Q: Which surface of the target does this antibody Fv cover? The target is the addiction module toxin RelE from Desulfitobacteriaceae.

Target: MRFYKGWNIIKIKYKNKKIQKQCTDYCLAKKDFGVQVAEKLFSLIEFINNACNLNDVAVIPTHHLHPLHGARNGEFSLDLGRRLGWRLIVIPLNDEGNKWDTNDISIIYKSTSVILVLEVSNHYE

Starting Fv: VH: QVQLVQSGAEVAKPGTSVKLSCKASGYPFKFPVMQWVKQRPGQGLEWIGTIALSRGATGYAQKFQGKATLTADKSSKTVYMHLSSLASEDSAVYYCARSLNINYMDFEYWGQGTSVTVSS VL: DIVMTQSHLSMSTSLGDPVSITCKASQDVEDYVAWYQQKPGQSPRRLIYSADLRTIGVPDRFTGSGAGTDFTFTISSVQAEDLAVYYCQQTLDMPFTFGGGTKLEIK

Predicted structure:
Amino acid sequence: MRFYKGWNIIKIKYKNKKIQKQCTDYCLAKKDFGVQVAEKLFSLIEFINNACNLNDVAVIPTHHLHPLHGARNGEFSLDLGRRLGWRLIVIPLNDEGNKWDTNDISIIYKSTSVILVLEVSNHYE
Amino acid sequence: QVQLVQSGAEVAKPGTSVKLSCKASGYPFKFPVMQWVKQRPGQGLEWIGTIALSRGATGYAQKFQGKATLTADKSSKTVYMHLSSLASEDSAVYYCARSLNINYMDFEYWGQGTSVTVSS
Amino acid sequence: DIVMTQSHLSMSTSLGDPVSITCKASQDVEDYVAWYQQKPGQSPRRLIYSADLRTIGVPDRFTGSGAGTDFTFTISSVQAEDLAVYYCQQTLDMPFTFGGGTKLEIK
């Protein structure tokens, strides 16, 4: 997708067609996740679409943006309502379209312009 | 459920202007991306322009620059299209539509259309 | 401007038969193509987005395929209620141009 003048965005890509459809069709998201999770998911995506970079997302405590570790290194979690127990799992991508080589969170949050959405999950890990 | 309700039919004289409205309801998200489309009788669909309420940004097809002006009232979730210097070729049905967001600009929901008739 | 070309202005088919409508973009639009159905006297309705994703509630007989410049919309078994004009649209770059439309007629 191209960026238009005055329309700076974080580009959002999806791991597969299933998650893409779930994150782009609100009626399907309600069917698959229930109304409360679907509202949180689409509100979070709306916030990301209006953010300058991931720092804007990270500074909101209820988003709880944080890195995952171990086998999930390079993946990041975002809360979809703390009492609901659901998460959005994403990979911030570097300019080459790959996971960042650095572990410096401030570089990743400031410099990421593309994220890959992996899943909407109620199971952490 | 998402609904887009457009203002009523207009009959106007050449050289005048009209202002059409489109009110969105039934969706909890704050900042819709709204689109406008023209369809002349027996003709296809023609994109006019976009207004993104979150950024206050507009974009127009070259053909409609100077002809159409898009504005919005965020508090009422209403967008407006002003058509100026009306001529016979402006007689058409005008649709508003809603896109999901700036990453997905296709037209998920459509209004019922507003007929504009320009006659002398 | 990106031109979207639907090669047939109209197509005539029998109930139960398959039909495919093609759309060609004048330049690479990736998968940023949607298909709309407009029944007589009605507003358009989105059936397919992102080239091959079906809007929820749209019957399985409607499918989309393609990427880049060549796109196809298929109805696997045409029903009487499928009488409509079908439009493709690209939304990669403004202006978000439509194809000219293909009218499906049922014999």

A: It covers a largely helical face from Lys17 to Asn50, plus the N-terminal loop and adjoining strand. All structures and binding effects here come from computation, not measurement. Numbering is sequential along each chain, rather than by an antibody scheme.

Q: The starting Fv is our working design. What happens with valine in place of heavy-chain Tyr27, phenylalanine in place of heavy-chain Arg55, lysine in place of heavy-chain Asn103 and asparagine in place of light-chain Tyr49?

A: Predicted affinity falls sharply. The original residues touch target Tyr26, Trp7, Asn49 and Thr24, respectively, and Asn103 also hydrogen-bonds to the target's Ile10 backbone. The mutant cannot be placed reliably, and no single substitution can be blamed.

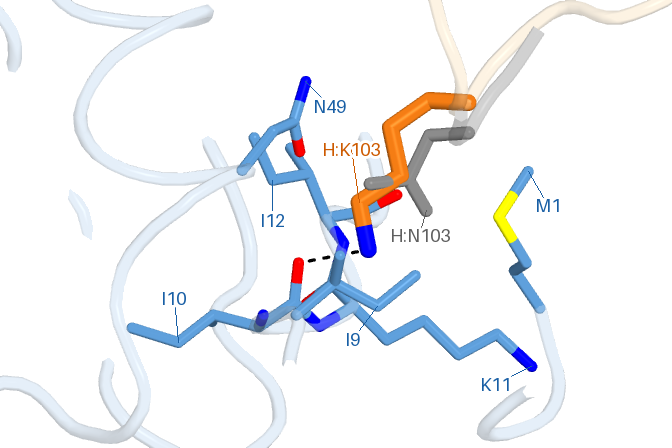
Lysine (orange) in place of heavy-chain Asn103 (gray), with target residues including Ile10 and Asn49 in blue. Dashes in these pictures mark polar contacts in a single prediction; the text counts only contacts that most of the models share.

Q: And tyrosine in place of light-chain Leu92?

A: Predicted affinity holds steady. This CDR-L3 leucine rests against target Met1, and its backbone bonds to target Tyr4. Tyrosine only grazes them, although heavy-chain Met105 gains contact with Tyr4, perhaps compensating.

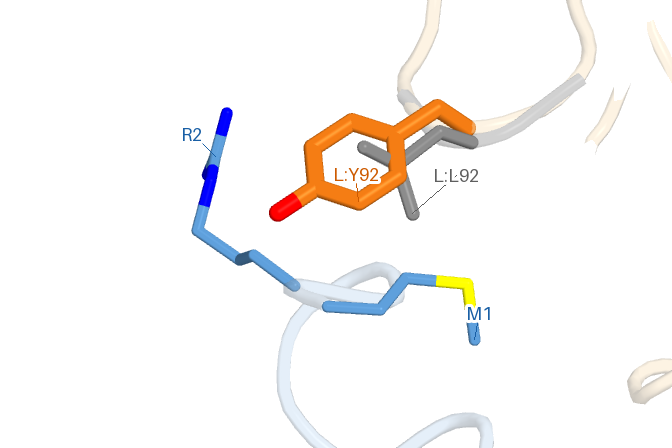
Tyrosine in place of light-chain Leu92, with target Met1 and Arg2.

Q: What about tyrosine in place of heavy-chain Pro28?

A: There is little change in predicted affinity. This CDR-H1 position trades target Glu39 for Tyr26, while neighboring heavy-chain Phe29 loses target Tyr26, Phe42 and Ser43. The gain and losses may cancel.

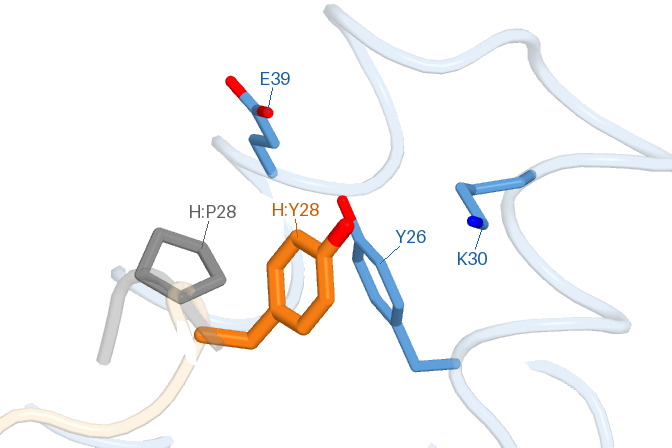
Tyrosine in place of heavy-chain Pro28, with target Tyr26 and Glu39.

Q: Tryptophan in place of heavy-chain Phe31, with valine in place of light-chain Ile56?

A: Predicted affinity stays level. Packing against target Glu46 and Cys27 is lost, but the backbone hydrogen bonds to target Glu46 and Asp25 survive, as such bonds often do when side chains change.

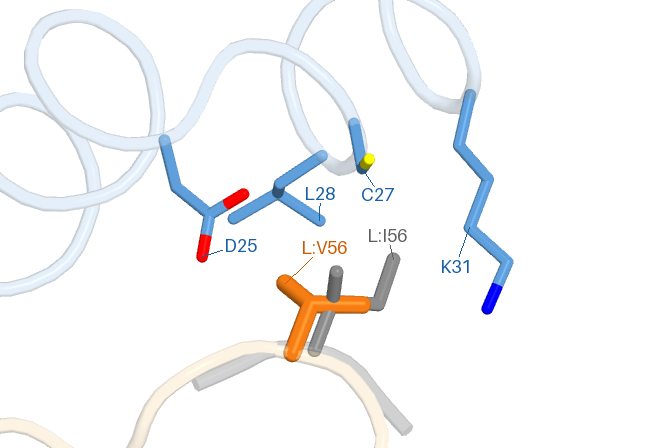
Valine in place of light-chain Ile56, with target Asp25, Cys27 and Leu28.

Q: How does aspartate in place of light-chain Ser50 fare?

A: Predicted affinity falls. Serine only brushes target Gln20, whereas aspartate hydrogen-bonds to it, and light-chain Leu92 loses target Met1. Stripping water from a carboxylate may cost more than the new bond repays.

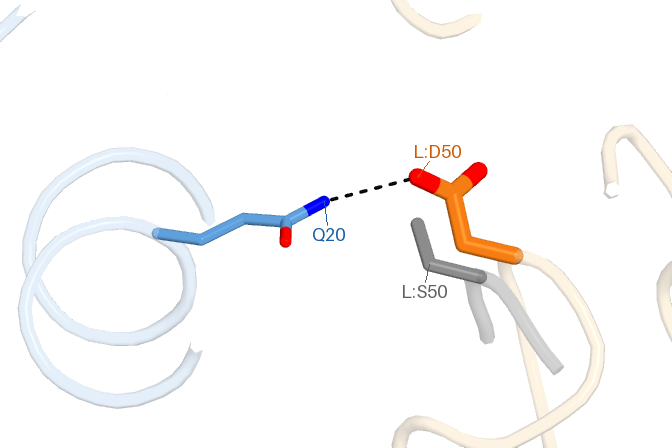
Aspartate in place of light-chain Ser50, with target Gln20.

Q: Isoleucine in place of heavy-chain Phe29, plus tryptophan in place of light-chain Tyr49?

A: The pair leaves predicted affinity about the same. Isoleucine gives up the ring's packing against target Tyr26, Glu39, Phe42 and Ser43, while tryptophan still touches target Thr24 without tyrosine's hydrogen bond. New contacts elsewhere, including with target Lys17 and Gln20, may offset this.

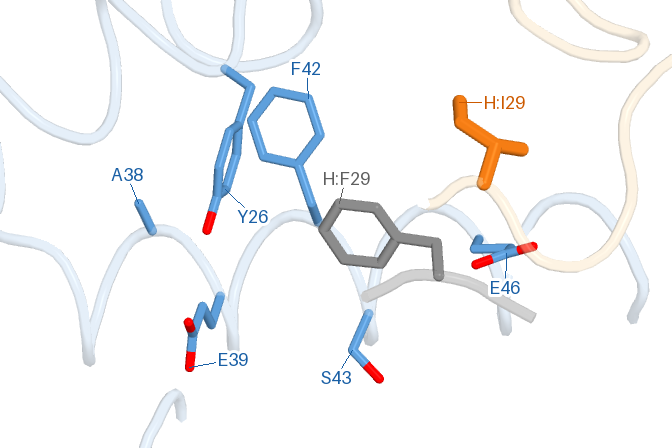
Isoleucine in place of heavy-chain Phe29, with target Tyr26, Phe42 and Glu46.

Q: Glutamate in place of heavy-chain Leu100, with phenylalanine in place of light-chain Tyr49?

A: Predicted affinity falls steeply, and no dependable bound structure emerges. Leu100, in CDR-H3, lies against target Thr24 and Phe42, where a charge is plausibly unwelcome. Phenylalanine also lacks the hydroxyl that bonds to Thr24, so the effects cannot be separated.

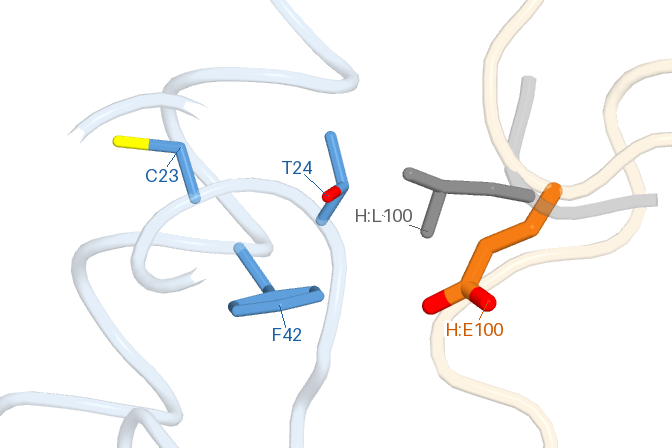
Glutamate in place of heavy-chain Leu100, with target Cys23, Thr24 and Phe42.

Q: What about valine in place of light-chain Ile56 alone?

A: Predicted affinity hardly moves. The shorter side chain keeps target Asp25 but loses Cys27 and Leu28, suggesting that isoleucine gains little from those two.

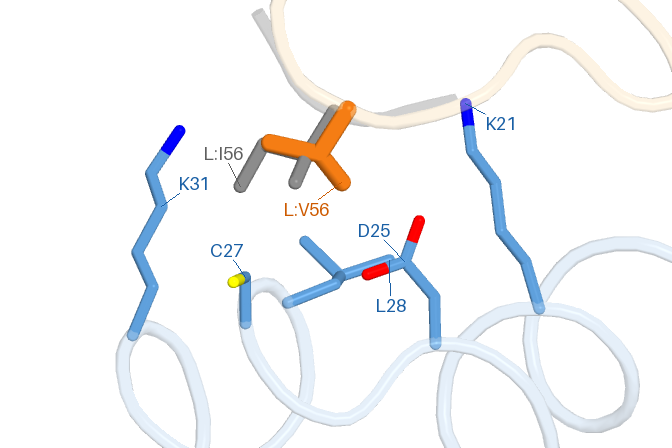
Valine in place of light-chain Ile56, with target Asp25, Cys27, Leu28 and Lys31.

Q: Leucine in place of light-chain Tyr32?

A: Predicted affinity is essentially unchanged. The CDR-L1 tyrosine touches target Met1 and bonds to its backbone. Leucine makes no lasting contact, so those interactions appear dispensable.

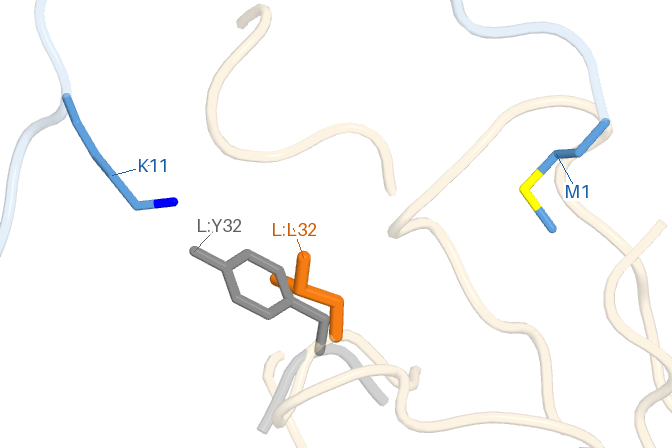
Leucine in place of light-chain Tyr32, with target Met1 and Lys11.

Q: Glutamate in place of light-chain Asp52?

A: It makes no clear difference to predicted affinity. The salt bridge to target Lys17 fades to a glancing contact, though keeping a negative charge nearby may suffice.

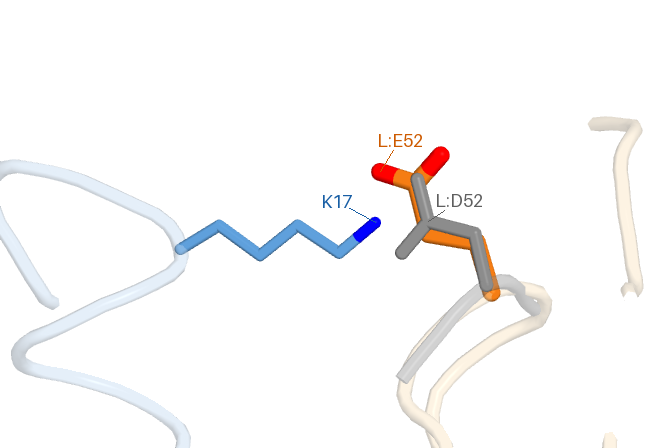
Glutamate in place of light-chain Asp52, with target Lys17.

Q: Glutamate in place of light-chain Tyr32, together with serine in place of light-chain Asp93?

A: Predicted affinity rises, and this mutant becomes the working design. Glutamate exchanges target Met1 for a salt bridge to target Lys5, while serine drops aspartate's links to target Arg2 and Tyr4. The Fv shifts, bringing heavy-chain Thr50 and Ala52 against target Phe3. Either the charge pairing or the new seating could help, and neither substitution earns sole credit.

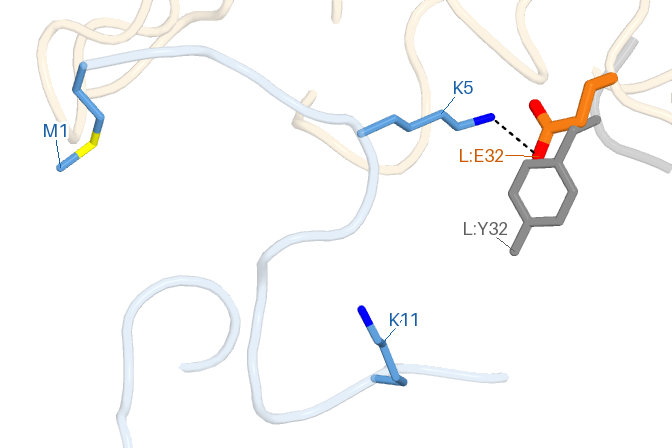
Glutamate in place of light-chain Tyr32, with target Met1, Lys5 and Lys11.

Q: On that background, tryptophan in place of light-chain Asp52?

A: Predicted affinity falls. Tryptophan lies against target Lys17 but cannot form aspartate's salt bridge, and the Fv moves, separating heavy-chain Thr50 from target Phe3. Since glutamate is tolerated here, lost charge or added bulk is the likely cause.

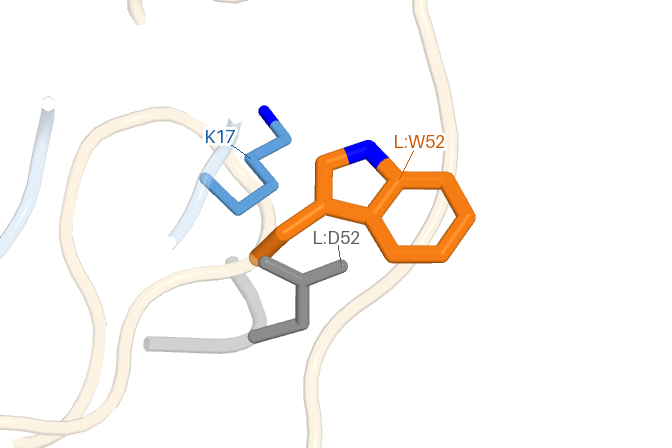
Tryptophan in place of light-chain Asp52, with target Lys17.

Q: Histidine in place of light-chain Phe96?

A: The result is a fall in predicted affinity. Phenylalanine only skims target Phe3 and histidine has no stable contact, so direct interactions explain little. The more polar ring may act indirectly, as the Fv shifts and heavy-chain Thr50 and Ala52 leave Phe3.

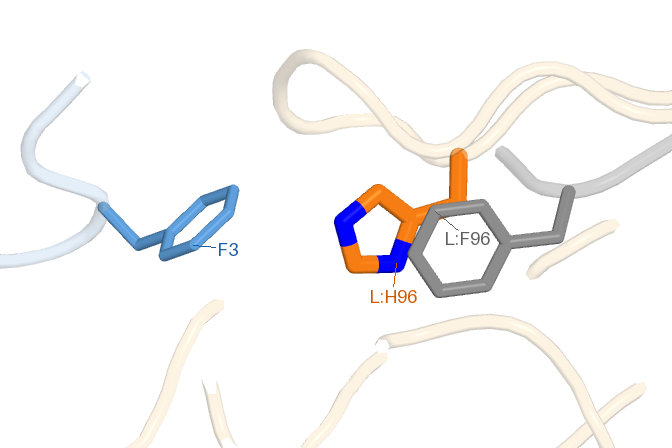
Histidine in place of light-chain Phe96, with target Phe3.

Q: Phenylalanine in place of light-chain Ile56?

A: Predicted affinity rises, and the substitution joins the working design. At this CDR-L2 position, both residues bond through their backbone to target Asp25 and touch target Cys27, Leu28 and Lys31. No new partner appears, but the broad ring may fit those side chains' nonpolar surfaces better.

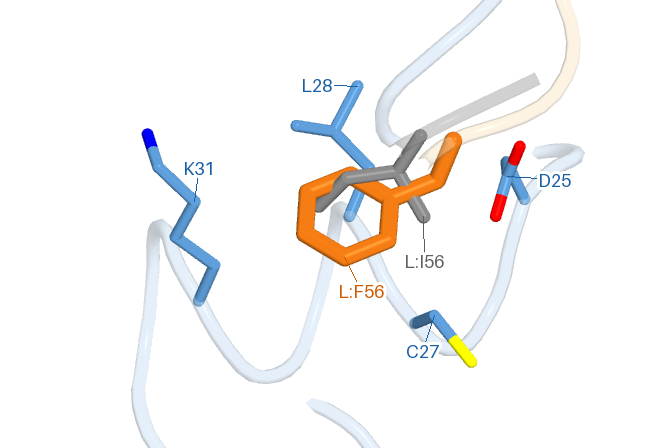
Phenylalanine in place of light-chain Ile56, with target Cys27, Leu28 and Lys31.

Q: Isoleucine in place of light-chain Phe56, with leucine in place of light-chain Phe96?

A: Predicted affinity falls. Isoleucine undoes the previous substitution and here misses target Lys31, while leucine loses the contact Phe96 now makes with target Tyr4. The reversal alone could explain the fall, leaving leucine's share uncertain.

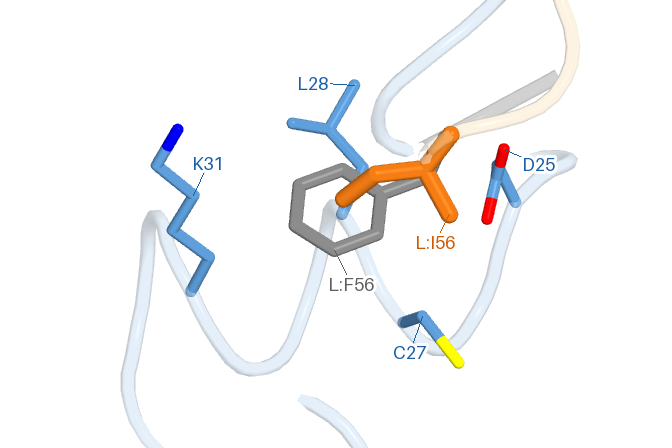
Isoleucine in place of light-chain Phe56, with target Cys27, Leu28 and Lys31.

Q: In the heavy chain, tyrosine in place of Ala57 and tryptophan in place of Tyr109?

A: Predicted affinity stays much the same, so neither is kept. Position 57 touches target Trp7 either way, and tryptophan firms up a faint contact with target Cys27, without evident net benefit.

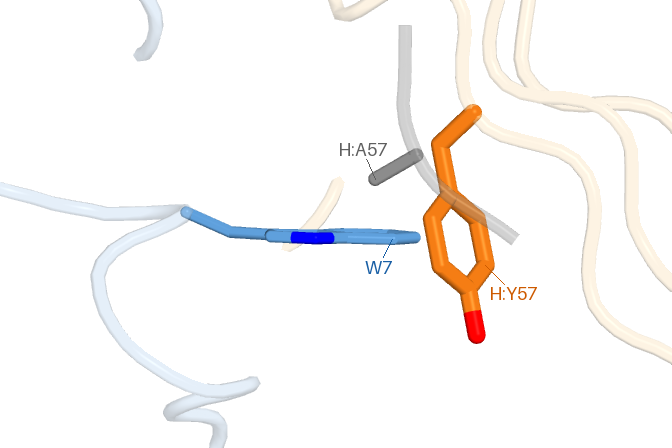
Tyrosine in place of heavy-chain Ala57, with target Trp7.

Q: Also in the heavy chain, tyrosine in place of each of Pro28, Phe31 and Ile102, with glycine in place of Ser54?

A: Predicted affinity rises, and all four are kept. Tyr28 reaches target Tyr26, Glu39 and Phe42, whereas proline in the working design has no lasting contact. Ile102 touches target Trp7 and Asn8; Tyr102 spreads across target Phe3, Tyr4 and Trp7 and hydrogen-bonds to target Asn50 and, through its backbone, Asn49. Tyr31 keeps only the backbone bond to target Glu46, and glycine gives up serine's bond to Asn50. The added aromatic packing plausibly drives the gain, though no substitution is isolated here, and Tyr28 alone is neutral in the starting Fv.

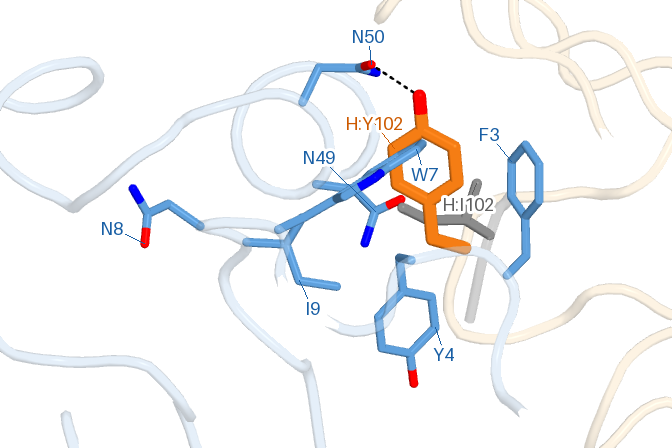
Tyrosine in place of heavy-chain Ile102, with target Phe3, Tyr4, Trp7, Asn49 and Asn50.

Q: Which design is best overall?

A: That one, with predicted affinity far above the start and a confidently modelled interface. It carries heavy-chain Tyr28, Tyr31, Gly54 and Tyr102, and light-chain Glu32, Phe56 and Ser93.

Final Fv: VH: QVQLVQSGAEVAKPGTSVKLSCKASGYYFKYPVMQWVKQRPGQGLEWIGTIALGRGATGYAQKFQGKATLTADKSSKTVYMHLSSLASEDSAVYYCARSLNYNYMDFEYWGQGTSVTVSS VL: DIVMTQSHLSMSTSLGDPVSITCKASQDVEDEVAWYQQKPGQSPRRLIYSADLRTFGVPDRFTGSGAGTDFTFTISSVQAEDLAVYYCQQTLSMPFTFGGGTKLEIK

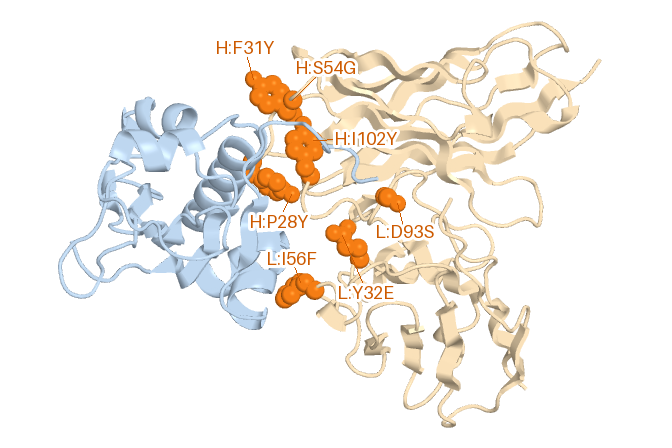
The final complex, with the target pale blue, the Fv pale orange and the substituted side chains as orange spheres.

Q: So what does this target want from a binder?

A: The predictions favor aromatic rings on its nonpolar patches. The clearest case is light-chain Phe56, against target Cys27, Leu28 and Lys31. Heavy-chain Tyr102 on the aromatic N-terminal loop and Tyr28 beside target Tyr26 and Phe42 have support only within a group. In the modelled interface, heavy-chain Leu100 supplies hydrophobic packing, while heavy-chain Asn103 and Tyr104 and light-chain Tyr49 supply hydrogen bonds.

They also favor acids facing basic residues: light-chain Asp52 pairs with target Lys17, and light-chain Glu30 and Glu32 end up paired with target Arg2. They disfavor aspartate at light-chain 50, tryptophan at light-chain 52 and histidine at light-chain 96. Less certainly, since other substitutions accompany them, they warn against charges at heavy-chain 100 and 103.